Researcher: How does a nanobody grip a largely helical surface where greasy phenylalanines lie among arginines and acidic side chains? The target is bacterial holo-[acyl-carrier-protein] synthase.

Target sequence: MIFGIGTDIVRVGRMQEDLDRFGDRFSERILTSGELLDFRKNANKANFLARRFAAKEATVKAMGTGFRDGIQLHDIEVTHDAQGKPILAFHGRAQEFLQAKNIAVAHISLADEKDHAVAFVTLETN

Starting nanobody, numbered sequentially rather than by an antibody scheme: QVQLVESGGGLVQPGGSLRLSCAASGRLSDILVVNWVRQPPGKGLEWVSGILSPDIETTYADSVEGRFTIIRDNDKKMVYLQMTSLKTEDTAVYYCAKGSLSSDSGDLDYEGQGTQVTVSS

Here is the predicted structure of the unmutated complex.
């Protein structure tokens, strides 16, 4: 059963502006330690951030919470399976929320063009 | 939707001080970056300062560094711009704006009418 859906569009240029202004503090505020490893290897820094931020925003929209009640950007992590498909991992308060709501499956799709990144998330209960 | 509304502008002499306020309609902690931008008479918008949530990381344009201080108070749902050593070149309409957030459209997301700062002898 679908619990919720969320989508988000992030402008890459805005990410570039804040990355330029705040440096590593900006990327560290958004990305988990695992995601930072991938970020440091990625040549297109602002696009990487835009994809991850869109994913995390779409996720909290699908939850119906936003980043409230202790749910933080670092609670939502984008990882990949063996084929490179993006997969959501949950930590902290976000993980607790999913357990309390009996949300068993999260699906994500990411797309981007030069100027924008888009994320779409669906959450399913058992 | 968190809205940001500016206040505290006025007329001040060169060398004077002024503190601008930016009131959030909702939870300020939901906004990753808050920026101050300004529009001098007959010119386009220029960025002044920004502050990153939740840690107090601040940045400033070269023209204001050392003279202006951006301050975030999540409990009061306020962001401030403390301005000192004001110059005539600081005359502008000042806006507070959300930074790099998800957006349906392009530019900095500012919704207030701004607050006028006039520095004149």

Modeller: It has to cover nonpolar surface without stranding charges away from water or a partner. Every binding outcome here is a prediction, drawn from complexes that are themselves computed rather than measured.

Researcher: What does T59L/S100Y/G106Y do to the starting design?

Modeller: It is predicted to weaken binding greatly. Originally, binder T59 rests against target R21 and F22, binder S100 hydrogen-bonds to target D18, and binder G106 makes a backbone hydrogen bond to target R14. The tyrosines may crowd the site, but the variant cannot be placed reliably. The start remains the incumbent.

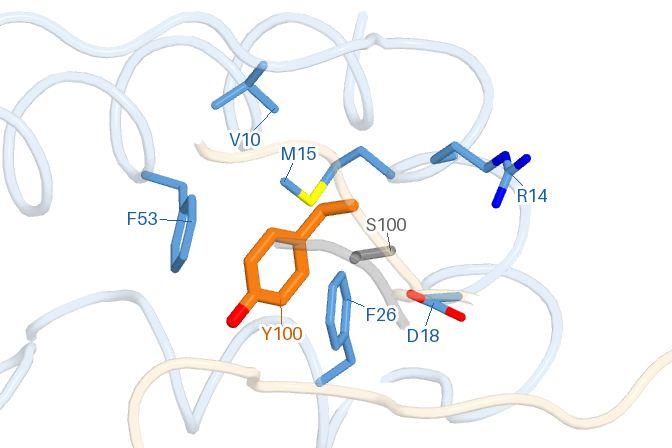
S100Y near target M15, D18 and F26, with the old side chain gray, the new one orange and target residues blue. Throughout, dashed lines are the polar contacts of just the one model drawn; the description keeps to bonds found in a majority of the models.

Researcher: And P54W/E57W/G99N?

Modeller: It underperforms in silico and is dropped. Binder P54 lies against target R29, binder E57 forms a salt bridge with target R25, and binder G99 grazes target D18. Tryptophan cannot supply that charge pairing, a possible cost, though the new contacts are uncertain.

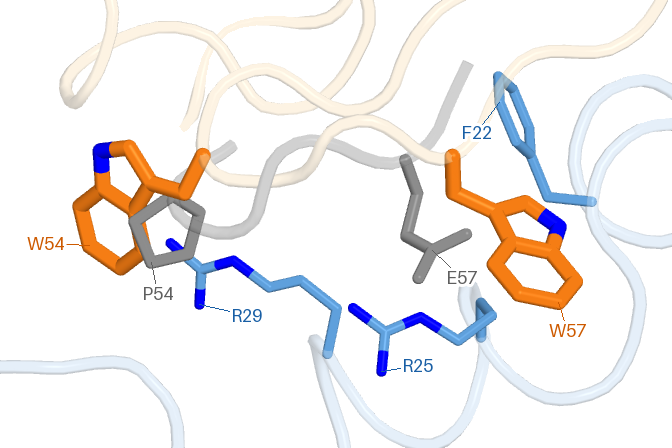
E57W and P54W beside target F22, R25 and R29.

Researcher: How does G50R/S53N/S100T fare?

Modeller: The calculation strongly disfavors it, so the incumbent stays. Binder G50 skims target F22, binder S53 has a backbone hydrogen bond to target R29, and binder S100 engages target M15, D18 and F26. Arginine may not fit where glycine sits, but there is no dependable structure to confirm this.

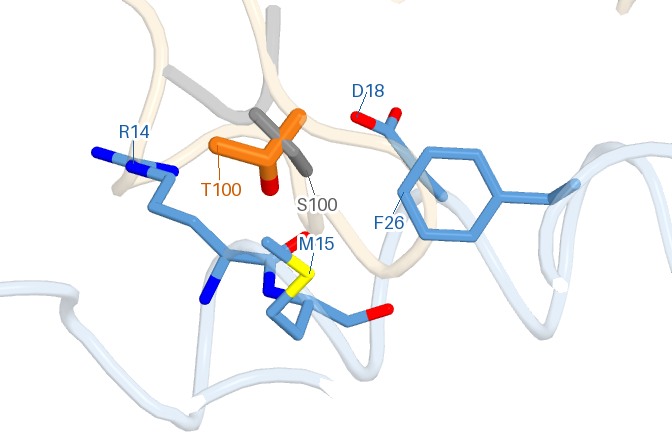
S100T overlaid on the earlier design's pose, near target M15, D18 and F26.

Researcher: What about N35L/S102T?

Modeller: That is expected to be a much weaker binder and is discarded. Binder N35 lightly contacts target D18 and R21, while binder S102 hydrogen-bonds to target D8. Leucine may suit those charged neighbors poorly, but the new arrangement is unresolved and neither mutation is isolated.

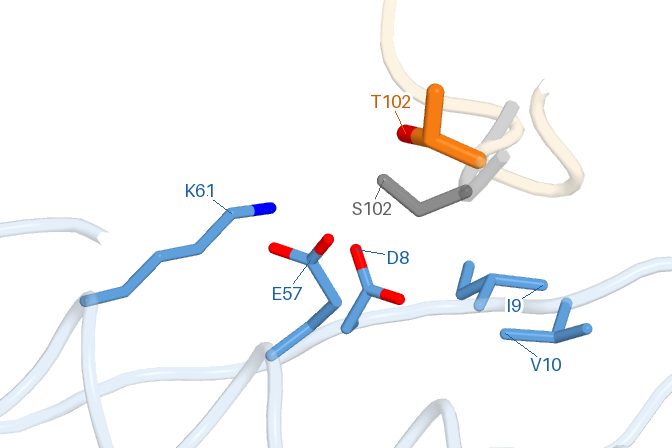
S102T among target D8, I9, E57 and K61.

Researcher: What comes of S53L/S100V?

Modeller: It is predicted to strengthen binding and becomes the incumbent. Binder L53 keeps the backbone bond to target R29. Binder V100 gives up serine's side-chain bond to target D18, keeps the backbone one, and adds target F53 to its contacts with M15 and F26. Binder N35 and S103 gain hydrogen bonds to target D18 and K61, respectively. Both nonpolar contact and these bonds may contribute.

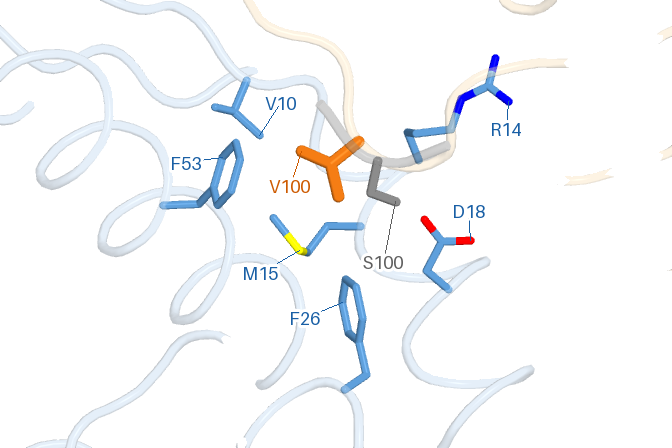
S100V among target M15, D18, F26 and F53.

Researcher: And L52P/D104E/D107N?

Modeller: It underperforms badly in silico, with no trustworthy placement, and is dropped. Binder L52 nestles among target F22, R25, F26 and R29, whereas binder D104 and D107 lack stable contacts. Proline, shorter and more restrictive to the backbone, is the likeliest cause.

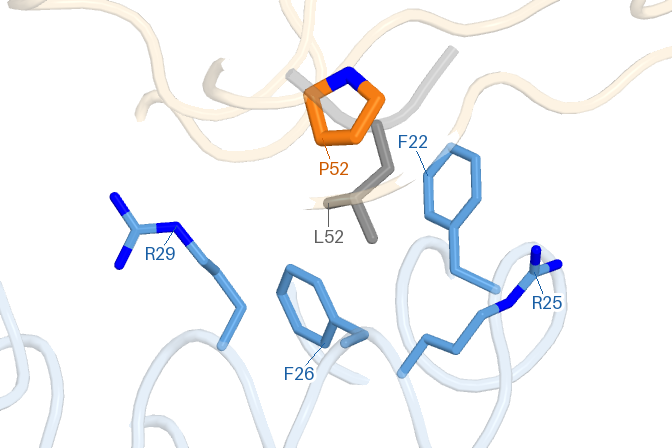
L52P beside target F22, R25, F26 and R29.

Researcher: How does E57L/V100S compare?

Modeller: It is predicted to be harmful, so the incumbent holds. Binder L57 touches target F22 and R25 but loses the salt bridge. Binder S100 only brushes target R14, D18 and F53, without valine's close fit. Binder V33 also loses contact with target D18 and F26, and binder N35 loses its hydrogen bond. Either mutation could be responsible.

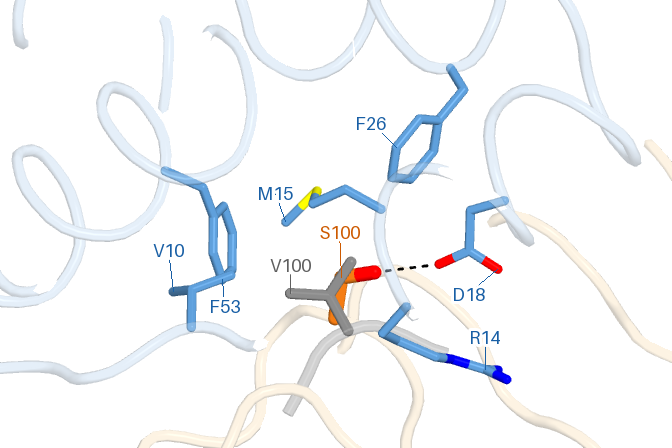
V100S near target R14, D18, F26 and F53.

Researcher: What does the G50L/I51L/L101R trial give?

Modeller: A much weaker binder is expected, and it is set aside. Binder G50 and I51 sit at the edge of target F22, and binder L101 leans on target R14. Crowding at position 50 or repulsion between arginines is plausible, but the variant's geometry is uncertain.

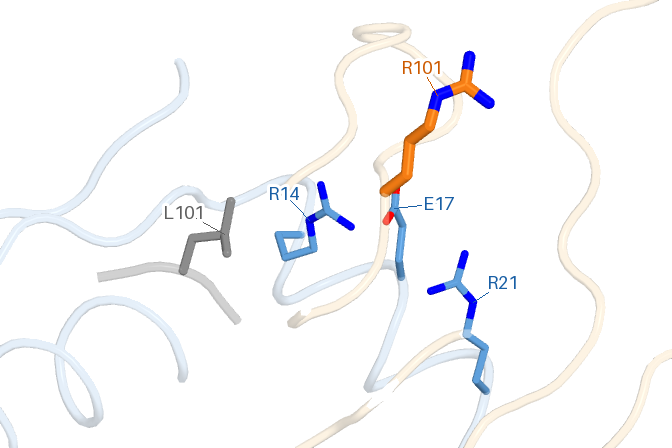
L101R overlaid on the earlier design's pose, near target R14, E17 and R21.

Researcher: And V100S/L101A/S102T?

Modeller: This outperforms the incumbent in silico and replaces it. Binder S100 regains its side-chain bond to target D18, while binder A101 gives up leucine's contact with target R14. Binder T102 settles against target F53 and F67, where serine only skimmed target D8, I9 and K61. Binder L32 trades target F26 for L73. Threonine's extra methyl may favor the aromatic patch. V100S and S102T each appeared in a disfavored trial, so the accompanying mutations seem to matter.

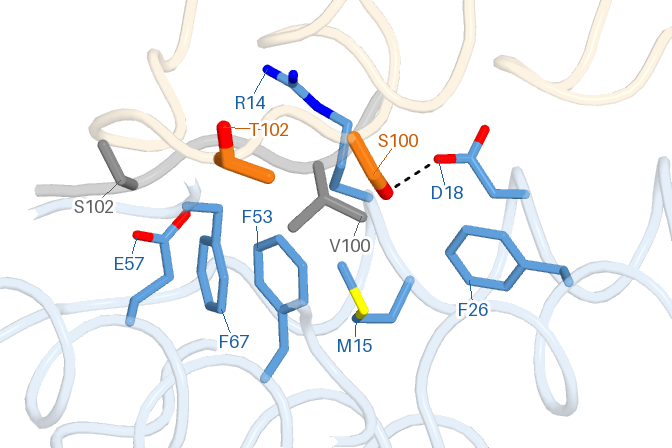
V100S and S102T with target D18, F26, F53 and F67.

Researcher: What about L32F/S100D/T102G?

Modeller: Predicted binding weakens sharply, and nothing is kept. Binder L32 fits among target R29, I30, F53 and L73, where phenylalanine may be too large. Binder D100 could repel serine's partner, target D18, and glycine removes the side chain touching target F53 and F67. Without a reliable complex, these remain inferences.

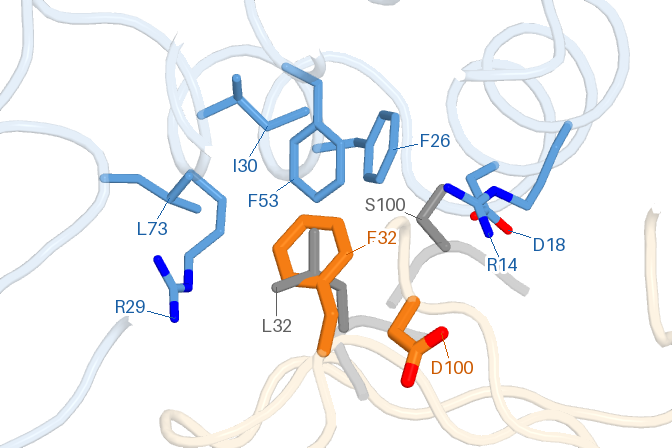
L32F and S100D with target D18, I30, F53 and L73.

Researcher: How does V34I/S103D/G106T fare?

Modeller: The calculation favors it, making it the incumbent. Binder positions 103 and 106 lose backbone hydrogen bonds to target E57 and R14, respectively, and none of the new residues touches the target consistently. The contacts do not explain the gain.

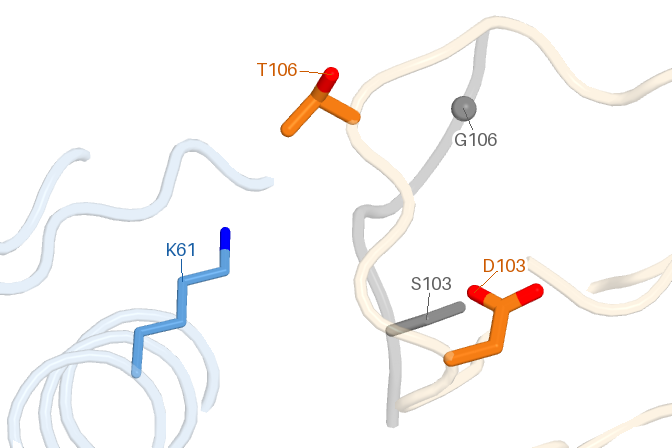
G106T and S103D near target K61, with the old binder overlaid on the new pose.

Researcher: What comes of L53W/G99D/S100Q?

Modeller: It is predicted to be very harmful and is dropped. Binder W53 retains the backbone bond to target R29. Binder D99 gains a salt bridge to target R14 but sits near the like-charged D18, and binder Q100 exchanges serine's bonds to target D18 for a backbone bond to R14. Binder L32 also leaves target I30 and L73. The new contacts apparently cannot offset these disruptions.

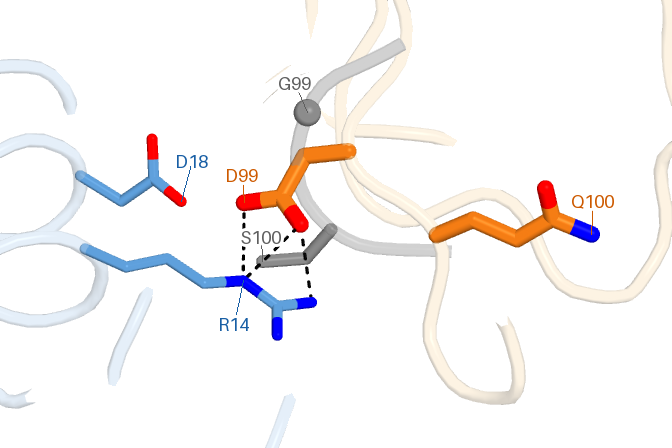
S100Q and G99D near target R14 and D18, with the old binder overlaid on the new pose.

Researcher: And L53S/E57L/T102S?

Modeller: It underperforms by a wide margin in silico, leaving the incumbent in place. Binder S53 keeps the backbone bond, but binder L57 forfeits the salt bridge to target R25. Binder S102 leaves target F53 and F67, hydrogen-bonding to target D8 and E57 instead, and binder L32 loses target R29 and L73. Those hydrogen bonds seem poor compensation.

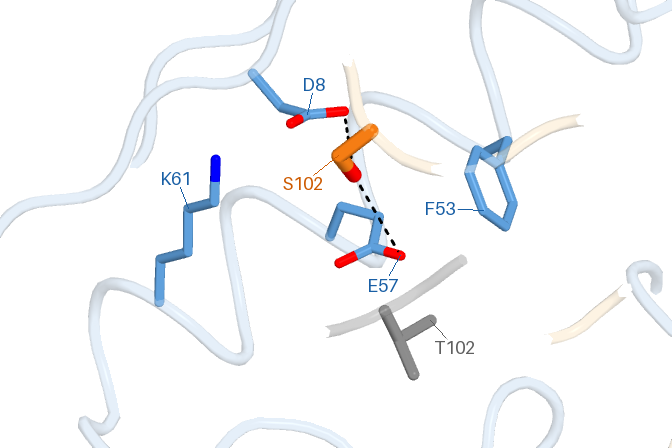
T102S near target D8, F53 and E57, with the old binder overlaid on the new pose.

Researcher: What about I34V/L53S/T102S?

Modeller: It is expected to be a weaker binder and is not kept. Binder position 34 still has no stable contact, and 53 keeps its backbone bond. Binder S102 again swaps the aromatic patch for target D8, while binder L32 loses target L73. The drop is smaller with binder E57 intact, suggesting that its salt bridge matters, although position 34 differs too.

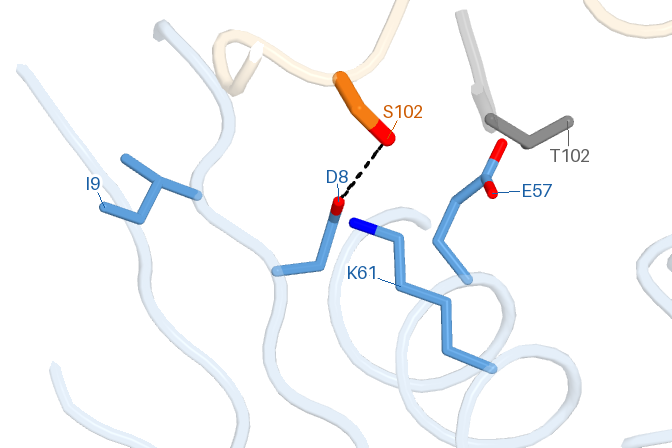
T102S near target D8, I9 and K61, with the old binder overlaid on the new pose.

Researcher: How does G50F/T58Y/D109W compare?

Modeller: It is heavily disfavored by the calculation and discarded. Binder G50 and T58 just reach target F22, and binder D109 forms a salt bridge with target R11. The aromatic replacements remove that charge and may crowd the interface, but their placement is unresolved.

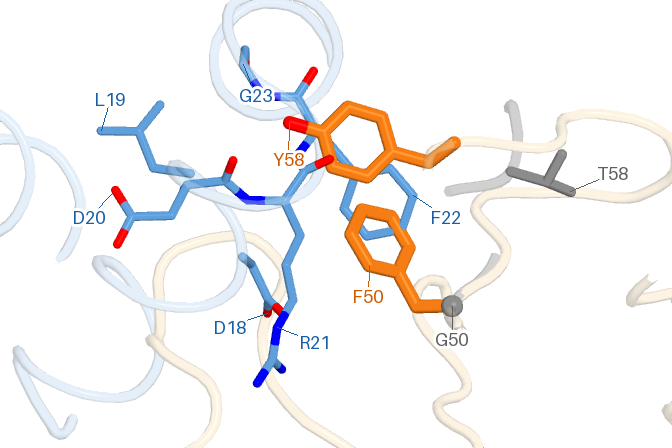
G50F and T58Y overlaid on the earlier design's pose, near target D18, R21 and F22.

Researcher: And V33H/L52I?

Modeller: The pair is predicted to weaken binding severely, so the incumbent stands. Binder V33 contacts target D18, F22 and F26, and binder L52 contacts target F22, R25 and F26. No convincing complex emerges; a polar ring or a shifted branch point may spoil the fit against those phenylalanines.

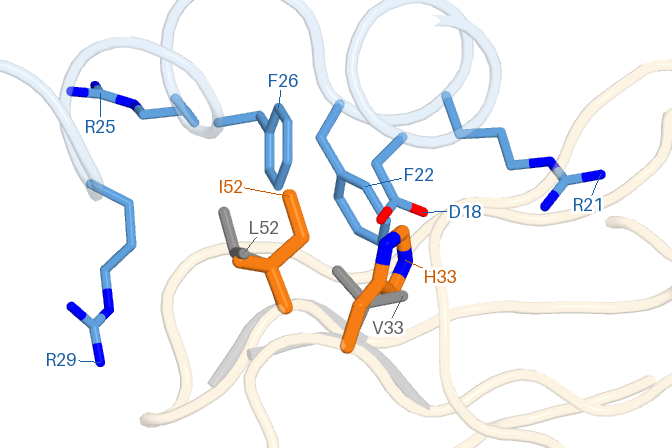
V33H and L52I overlaid on the earlier design's pose, near target D18, F22, R25 and F26.

Researcher: What does R27F/G99P do?

Modeller: It greatly underperforms in silico and is dropped. Binder F27 replaces a like-charge approach to target R68 with close contact, and binder P99 presses against target R14, which glycine only grazes. However, binder S100 loses its hydrogen bonds to target D18, and binder L32 loses target L73. Proline may distort the loop that positions its neighbor.

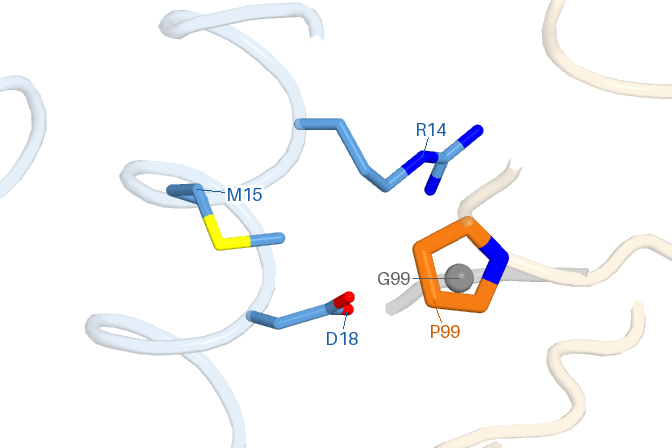
G99P near target R14, M15 and D18, with the old binder overlaid on the new pose.

Researcher: Which design is best overall?

Modeller: The incumbent carrying V34I/S53L/L101A/S102T/S103D/G106T. It is expected to be a much stronger binder than the start, with moderate confidence in its modeled interface.

Its sequence: QVQLVESGGGLVQPGGSLRLSCAASGRLSDILVINWVRQPPGKGLEWVSGILLPDIETTYADSVEGRFTIIRDNDKKMVYLQMTSLKTEDTAVYYCAKGSATDDSTDLDYEGQGTQVTVSS

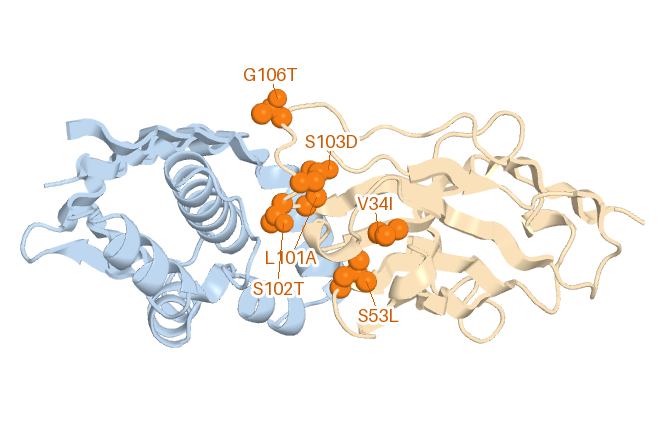
The final complex, with the target pale blue, the binder pale orange and side chains that differ from the start as orange spheres.

Researcher: What does this target want from a binder?

Modeller: The predictions favor aliphatic side chains on its nonpolar patches: binder V33 and L52 against target F22 and F26, binder L32 against target I30, F53 and L73, and threonine at binder 102 against target F53 and F67. They favor a small residue at binder 100 that keeps the backbone bond to target D18, whether serine or, in one setting, valine. Acidic binder E57 and D109 pair with target R25 and R11, while the backbone bond from binder 53 to target R29 survives with serine, leucine or tryptophan.

They disfavor combinations that put bulk at binder 50, large or acidic residues at 100, or proline at 52 or 99, as well as those that remove the salt bridges. Every trial combines mutations, so each positional preference remains an inference.